Reading a minibinder's interface, one mutation at a time

The target is an antibiotic biosynthesis monooxygenase from Phaeobacter italicus, possibly one domain of it, and the binder is an 82-residue minibinder.

Target sequence: MWCKTNSEPQRESTVQEAIIVTIKPIRETREALISMLKGMIRKTQDFPGCLTARFLDSQDRKELVIFQVWDSSEALEAYLTWRAERGDFMQINDYIEEEQVFRTYSVLV
Starting binder sequence: NRRYSSSEAFRILELIFDELKVLLASDDPERAIRELEFYERIVNEMVRSEDPEVRRRARQVKFLIRIILLIMRRRRRRQRQQ

Computed backbone of the complex, before any changes:
Amino acid sequence: MWCKTNSEPQRESTVQEAIIVTIKPIRETREALISMLKGMIRKTQDFPGCLTARFLDSQDRKELVIFQVWDSSEALEAYLTWRAERGDFMQINDYIEEEQVFRTYSVLV
Amino acid sequence: NRRYSSSEAFRILELIFDELKVLLASDDPERAIRELEFYERIVNEMVRSEDPEVRRRARQVKFLIRIILLIMRRRRRRQRQQ
Repeated sequence: MWCKTNSEPQRESTVQEAIIVTIKPIRETREALISMLKGMIRKTQDFPGCLTARFLDSQDRKELVIFQVWDSSEALEAYLTWRAERGDFMQINDYIEEEQVFRTYSVLV
Repeated sequence: NRRYSSSEAFRILELIFDELKVLLASDDPERAIRELEFYERIVNEMVRSEDPEVRRRARQVKFLIRIILLIMRRRRRRQRQQ
């Protein structure tokens, strides 16, 4: 995979990237949110460039974490754009106590 | 908040939502970020509306703003590294 015309090389495309999303579920509807997110994450696992997508629960059950690793910066951006265009995750806002936190990382090992 | 009636708030939220679709396709991340930050300030007022349906829609619109901001800040960073 790659394209090459007389453009500059895209050095970030060779570095794997991770995204971590932290979610604080509303206690009374937590299981509905988990069910909904499981379905969305299964689609993420099939998206081009996704190396792993895991869905984690904290030991005290007050925090959910989505952890994804992507083949490249461009793959993660394509995924985020695809999600933004669809808007299907906007419905989770009724199930969370506060705004999600998104953080991205370069993978070092 | 008495700044906007509920119907005015809904109209504003839908205008912002429509513009977010345009901004997602933008090739100018610097300008897109400035516009998104401006829209977020407006939407933040509506997240605190006394009308629960305005609050619900505002949270949806704000979430989309935050995703597009993430995308545009990453694009800006790449452009500055080139």

The binder meets the target mostly through its helix 3, with help from helix 1. The target's surface there mixes two characters. Greasy residues (L76, L80, F89, M90, F102) form one part, and acids (E17, E74, E77, E85, D94, E99) lie among and around them. In the starting design, binder residues F17, L24, F63, L64, I67, L70 and I71 cover the greasy part, while R56, K62, R66, R74, R75 and R78 pair with acids.

Every structure here is a computed model, and every verdict on binding is a prediction drawn from a score of that model, not a laboratory measurement. Each candidate is compared with the parent sequence, meaning the best design at that point. A mutation is carried forward only when the candidate is predicted to bind better.

Does R56F compromise binding relative to the parent sequence?
Result: Yes, the prediction is that it compromises it. R56, on helix 3 of the binder, lies against the target's D94 and forms a salt bridge with it. F56 still touches D94, but the salt bridge is gone. The likely reason is charge: phenylalanine has none to offer an acid. The parent sequence stays as it was.

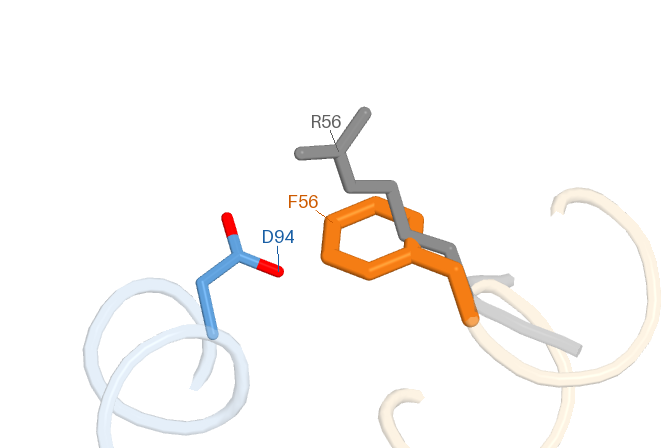
Close-up of R56F, with the old side chain in gray, the new one in orange and target residue D94 in blue. Each close-up shows one of several predicted models, with close polar atoms joined by dashes; a bond that most other predictions lack is treated as absent in the text.

True or false: with K62E/R75H, the binder no longer binds the target as well as the parent sequence.
Result: True, it is predicted to bind far less well. Both positions are on helix 3. K62 has a salt bridge with the target's E99, and E62 puts a like charge there instead. R75 has a salt bridge with E77, which H75 replaces with a hydrogen bond. Repulsion at E99 probably contributes, but the two mutations come together, so their shares can't be separated. Neither is kept.

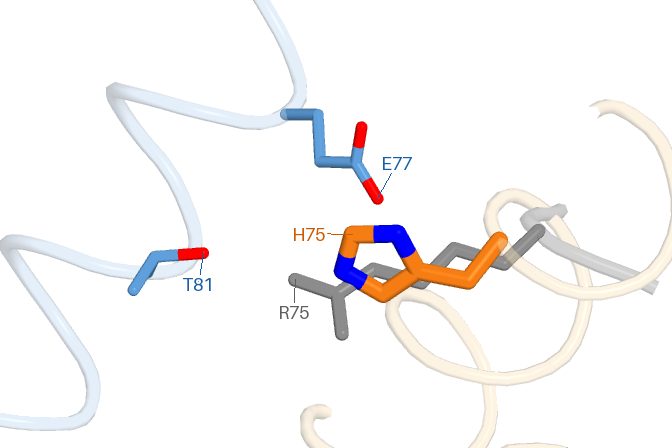
Close-up of R75H, with target residues E77 and T81.

Could you give me your best estimate of whether I71V strengthens, weakens or preserves binding to the target?
Result: Strengthens, by this computed estimate. I71 sits mid-interface on helix 3, touching the target's E77, L80 and T81. The smaller V71 keeps only L80. Nearby, binder residue I67 gains contact with L80, while R74 trades its hydrogen bonds to S73 for contact with E77 and T104. This reshuffling doesn't clearly explain the gain. V71 joins the parent sequence.

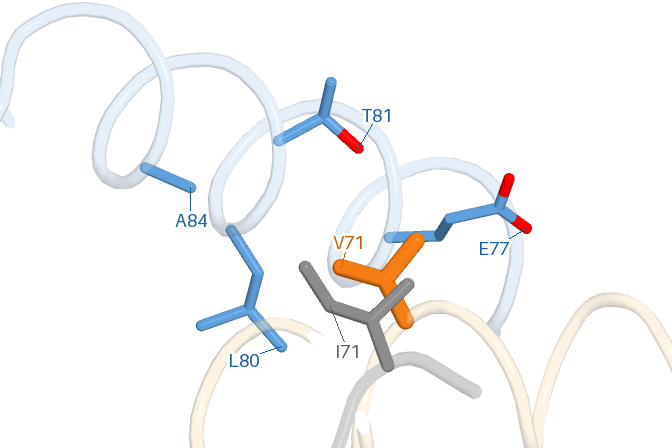
Close-up of I71V, with target residues E77, L80, T81 and A84.

How would F63A change the interaction with the target?
Result: It would strengthen it, according to the prediction. F63, on helix 3, lies against the target's F89, Q100 and F102. A63 reaches only F89, though the neighboring binder residue L64 picks up M90. Losing an aromatic ring from a greasy area would normally look costly, and the contacts don't explain why it helps here. A63 is carried forward with V71.

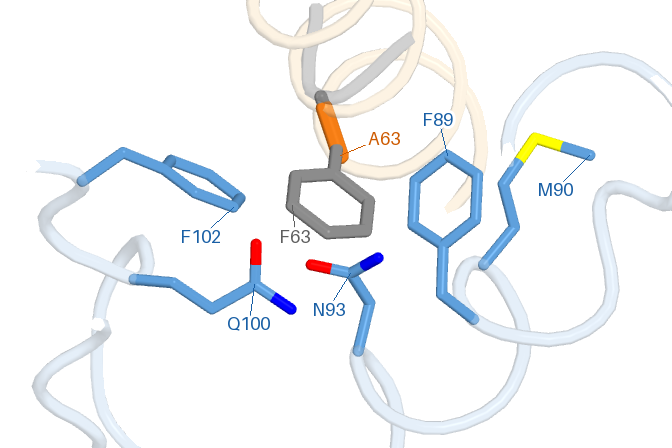
Close-up of F63A, with target residues F89, M90, N93, Q100 and F102.

Does A25Q give this binder better affinity for the target than the parent sequence has?
Result: No, about equal predicted affinity. A25 is on helix 1 and makes no steady contact with the target. Q25 adds a hydrogen bond to the target's E85. A single polar contact of this kind seems to be worth little here. The parent sequence is unchanged.

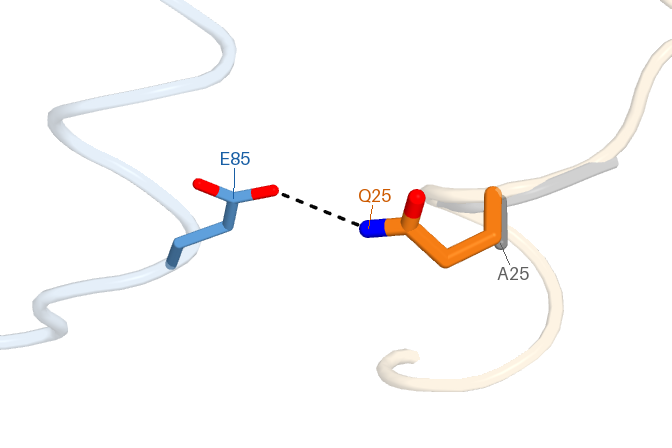
Close-up of A25Q, with target residue E85.

If R78Q were the only difference from the parent sequence, would binding remain the same?
Result: No, it would decrease, and by a large margin in the prediction. R78, near the end of helix 3, touches the target's E74 and has a salt bridge with E77. Q78 has a hydrogen bond to S73 instead. Binder residues I67 and R74 also lose contacts. Losing a positive charge beside two acids is a plausible reason in this version of the binder. R78 stays.

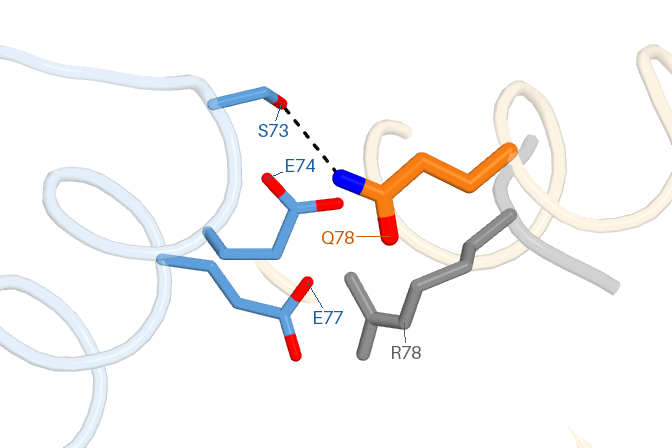
Close-up of R78Q, with target residues S73, E74 and E77.

Does V71F compromise binding relative to the parent sequence?
Result: Yes, severely, by prediction. This candidate revisits position 71 with a much larger side chain. V71 touches the target's L80; F71 touches L80 and T81. Meanwhile binder residue L24 loses T81 and A84, and A63 loses F89. The inference is that the bulky ring upsets its surroundings more than its own extra contact repays. V71 stays.

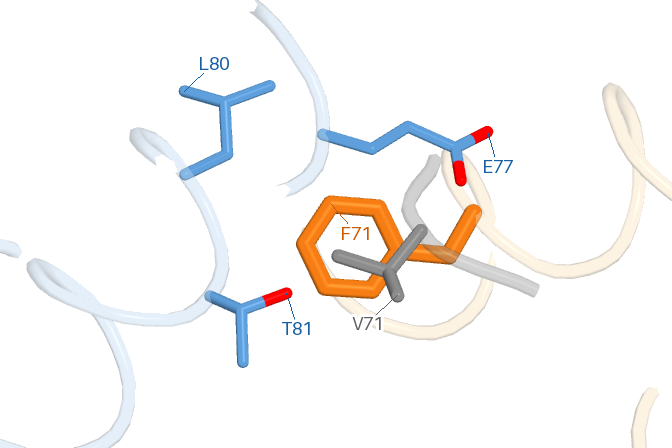
Close-up of V71F, with target residues E77, L80 and T81.

True or false: with L24A, the binder no longer binds the target as well as the parent sequence.
Result: True, it is predicted to bind far less well. L24 is helix 1's main greasy contact, resting against the target's T81, A84 and E85. A24 makes only faint contact with T81 and E85. Alanine is probably just too small to fill the space. L24 stays.

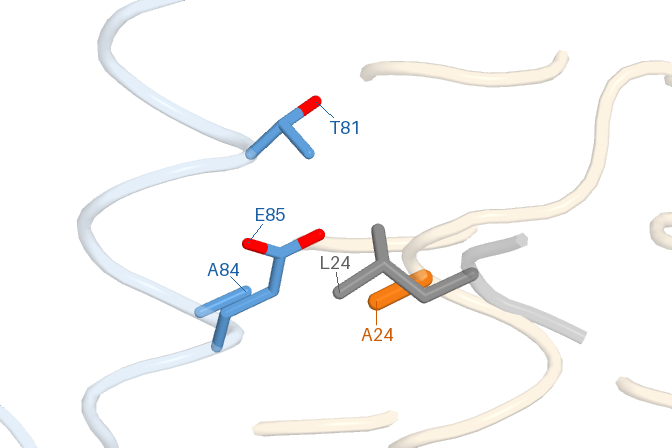
Close-up of L24A, with target residues T81, A84 and E85.

Could you give me your best estimate of whether I67K strengthens, weakens or preserves binding to the target?
Result: Weakens, and strongly, by this computed estimate. I67, in the middle of helix 3, touches the target's L80, F89 and F102. K67 keeps F89 but loses the other two, touching R83 and A84 instead. Binder residue R59 also loses its hydrogen bonds to the backbone of N93 and I96. A charged side chain likely suits this greasy patch poorly. I67 stays.

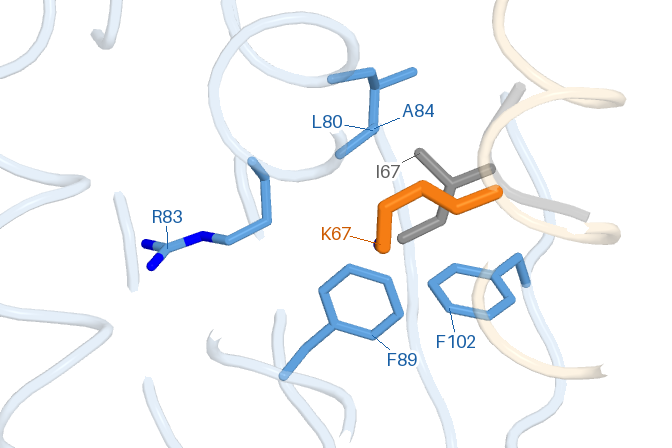
Close-up of I67K, with target residues L80, R83, A84, F89 and F102.

How would V47R/R59N change the interaction with the target?
Result: It would weaken it, the model predicts. V47, on helix 2, has only slight contact with the target's E99, and R47 gains a salt bridge there. On helix 3, R59 hydrogen-bonds to the backbone of N93 and I96, whereas N59 has only faint contact with N93. The shorter asparagine may be what costs binding, but this pair alone can't prove it. Both mutations are dropped.

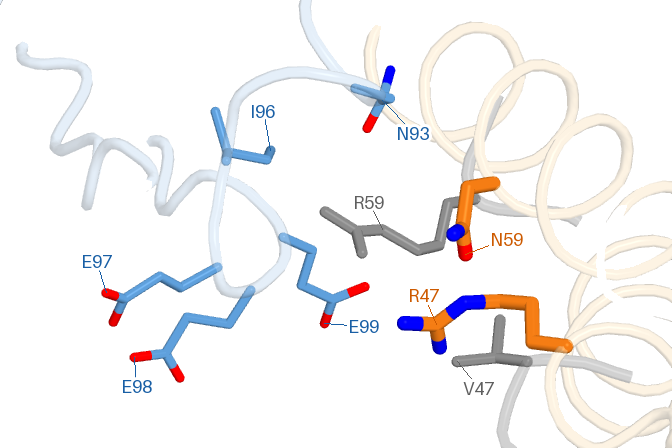
Close-up of R59N and V47R, with target residues N93, I96, E97, E98 and E99.

Does K62I give this binder better affinity for the target than the parent sequence has?
Result: No, about equal predicted affinity. K62's salt bridge with the target's E99 disappears, leaving I62 in slight contact, and binder residue R66 loses its own salt bridge with E99 too. The implication is that a neutral side chain is tolerated at this position. K62 remains in the parent sequence.

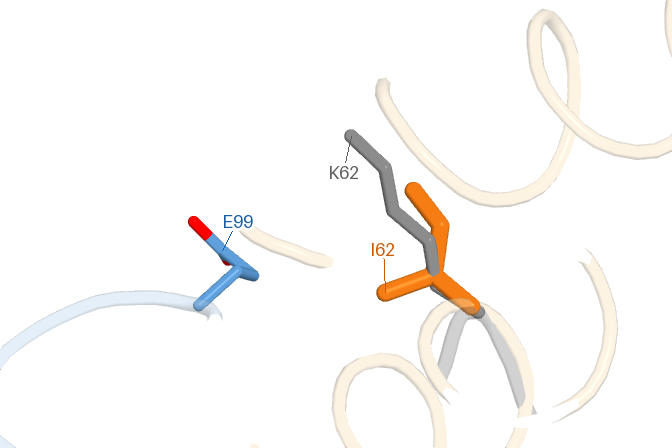
Close-up of K62I, with target residue E99.

If L64Q/R74I were the only difference from the parent sequence, would binding remain the same?
Result: No, it is predicted to increase. Both positions are on helix 3. L64 touches the target's A84, F89 and M90; Q64 keeps M90 and hydrogen-bonds to the backbone of A84. R74 gives up a salt bridge with E17 and a hydrogen bond to T104, and I74 rests against S73, L76 and E77. I74 may suit greasy L76, but nothing here shows which mutation brings the gain. Both are carried forward.

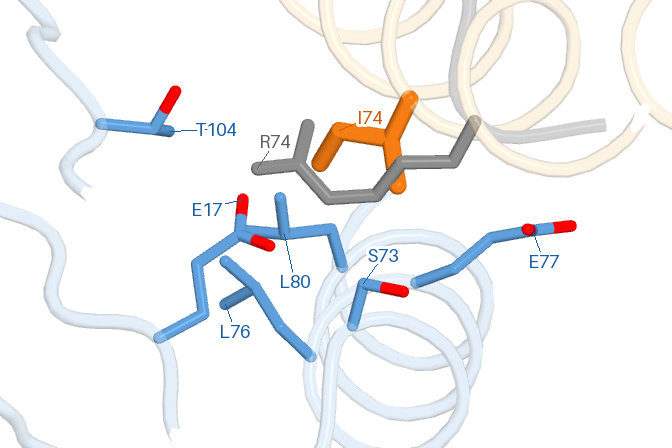
Close-up of R74I, with target residues E17, S73, L76, E77, L80 and T104.

Does A25Q/P29A compromise binding relative to the parent sequence?
Result: No, it is predicted to match it. Q25, on helix 1, again gains a hydrogen bond to the target's E85. Position 29, on helix 2, has no steady target contact with either residue. With so little changing at the interface, an even result is unsurprising. Neither mutation is adopted.

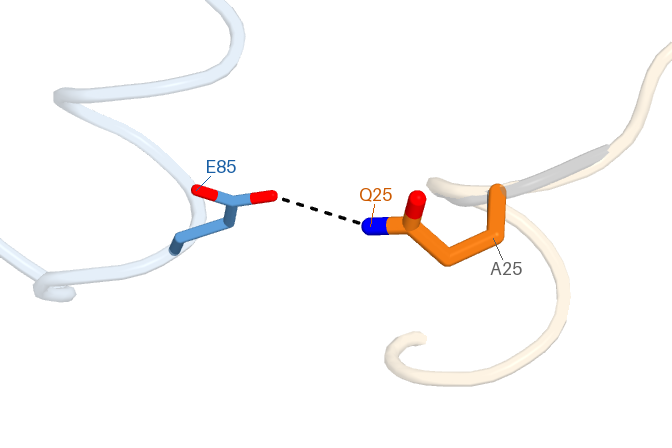
Close-up of A25Q, with target residue E85.

True or false: with R59E, the binder no longer binds the target as well as the parent sequence.
Result: True, it is predicted to bind less well. R59 touches the target's N93 and hydrogen-bonds to its backbone. E59 loses that hydrogen bond and has only faint contact with N93. A negative charge also probably sits badly in an area that includes D94. R59 stays.

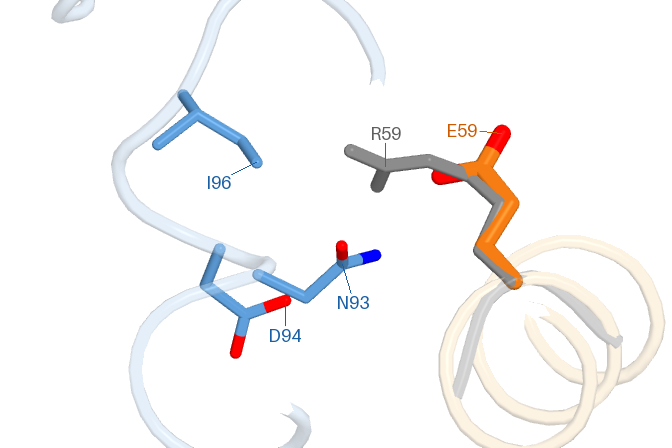
Close-up of R59E, with target residues N93, D94 and I96.

Could you give me your best estimate of whether R77E strengthens, weakens or preserves binding to the target?
Result: Preserves it, by this computed estimate. R77, late in helix 3, has a salt bridge with the target's E17, while E77 in the binder makes no steady contact. Even with the charge reversed, the prediction holds, so this salt bridge seems to contribute little. R77 remains.

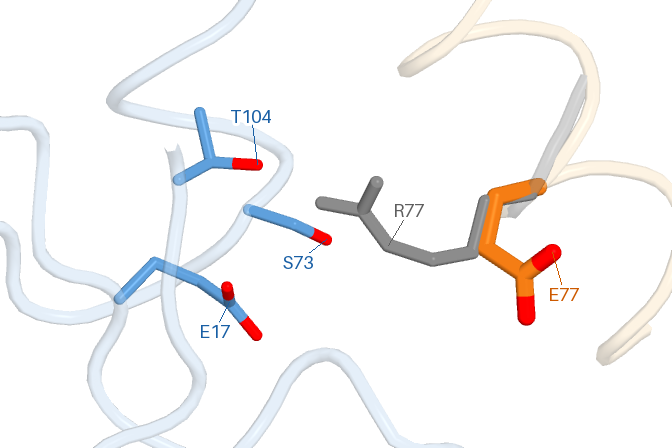
Close-up of R77E, with target residues E17, S73 and T104.

How would I67L/R73K change the interaction with the target?
Result: It likely wouldn't change it, by prediction. I67 touches the target's A84, F89 and F102, while L67 touches R83 and A84. Position 73 has no steady target contact before or after. Leucine is as greasy as isoleucine and similar in size, which may be why the swap is tolerated. The parent sequence stays as it was.

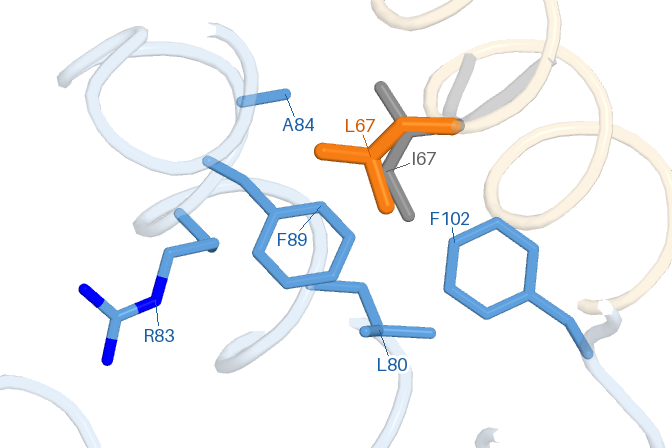
Close-up of I67L, with target residues L80, R83, A84, F89 and F102.

Does R66N/I67L give this binder better affinity for the target than the parent sequence has?
Result: No, about equal predicted affinity. R66, on helix 3, has a salt bridge with the target's E99 and a hydrogen bond to the backbone of Q100. N66 keeps only a hydrogen bond to E99. L67 again shifts toward R83 and A84. Asparagine's polar side chain may be enough at position 66, though the pairing leaves some doubt. Neither mutation is adopted.

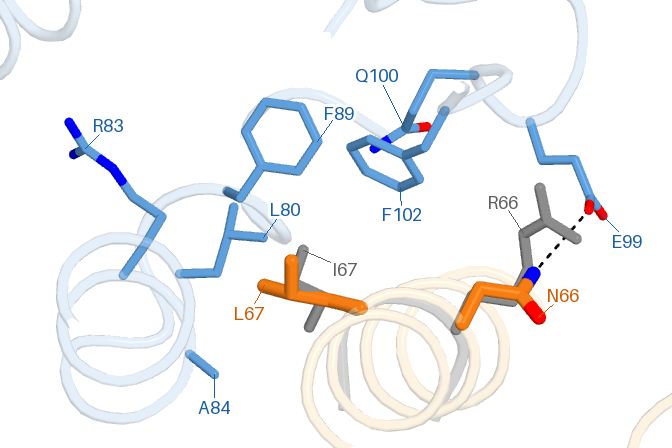
Close-up of I67L and R66N, with target residues L80, R83, A84, F89, E99, Q100 and F102.

If R78Q were the only difference from the parent sequence, would binding remain the same?
Result: Yes, it is predicted to remain the same. The mutation was tried earlier, but the parent sequence now carries Q64 and I74. R78 has salt bridges with the target's E74 and E77; Q78 loses both, keeps contact with E74 and hydrogen-bonds to S73. Binder residue R75 gains a hydrogen bond to T81. The need for charge at 78 appears to depend on the surrounding sequence, and the contacts don't settle why. R78 stays.

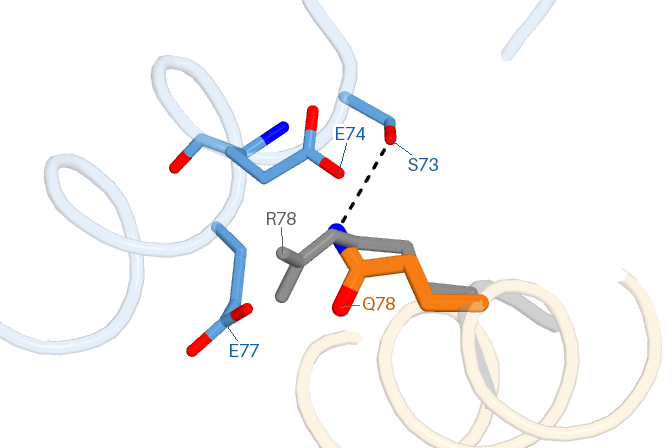
Close-up of R78Q, with target residues S73, E74 and E77.

The overall best design carries four mutations from the start, F63A/L64Q/I71V/R74I, and is predicted to bind far better than the starting design.

Final binder sequence: NRRYSSSEAFRILELIFDELKVLLASDDPERAIRELEFYERIVNEMVRSEDPEVRRRARQVKAQIRIILLVMRIRRRRQRQQ

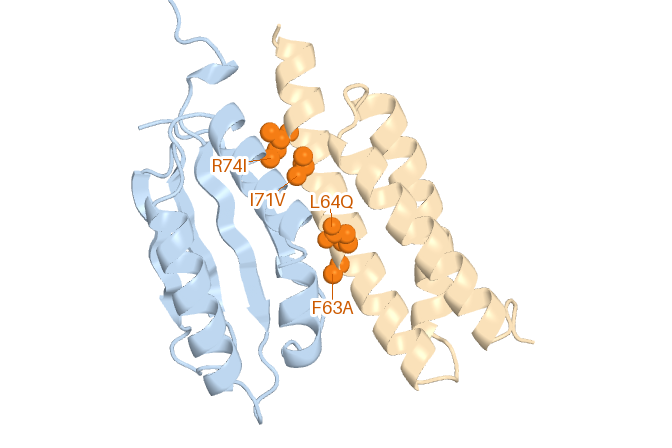
The whole final complex, with the target in pale blue, the binder in pale orange and the side chains that differ from the start as orange spheres.

What does this target want from a binder? The predictions favor a greasy core of carefully chosen size. Position 24 needs leucine's bulk against T81, A84 and E85. Position 67 needs a greasy side chain; leucine appears to serve as well as isoleucine, but lysine does not. At 71, valine is favored over isoleucine, and phenylalanine is far too much. At 63, alanine is favored over phenylalanine, so more contact is not always better.

Around that core, the predictions favor arginine at 56, facing D94, and at 59, beside N93, where glutamate weakens binding and asparagine does so in a paired test. Other charges look more negotiable. Position 62 tolerates a neutral side chain, but glutamate facing E99 is best avoided, with the caution that it was tested only alongside R75H. Position 77 tolerates even a reversed charge. Arginine at 78 matters in one version of the binder and not in a later one, so it is the safer choice. Glutamine at 64 and isoleucine at 74 are favored as a pair, with their separate contributions unknown.

The broader lesson is to match greasy with greasy, to keep negative charge away from the target's acids unless a test shows it is harmless, and to retest a position when its neighbors change.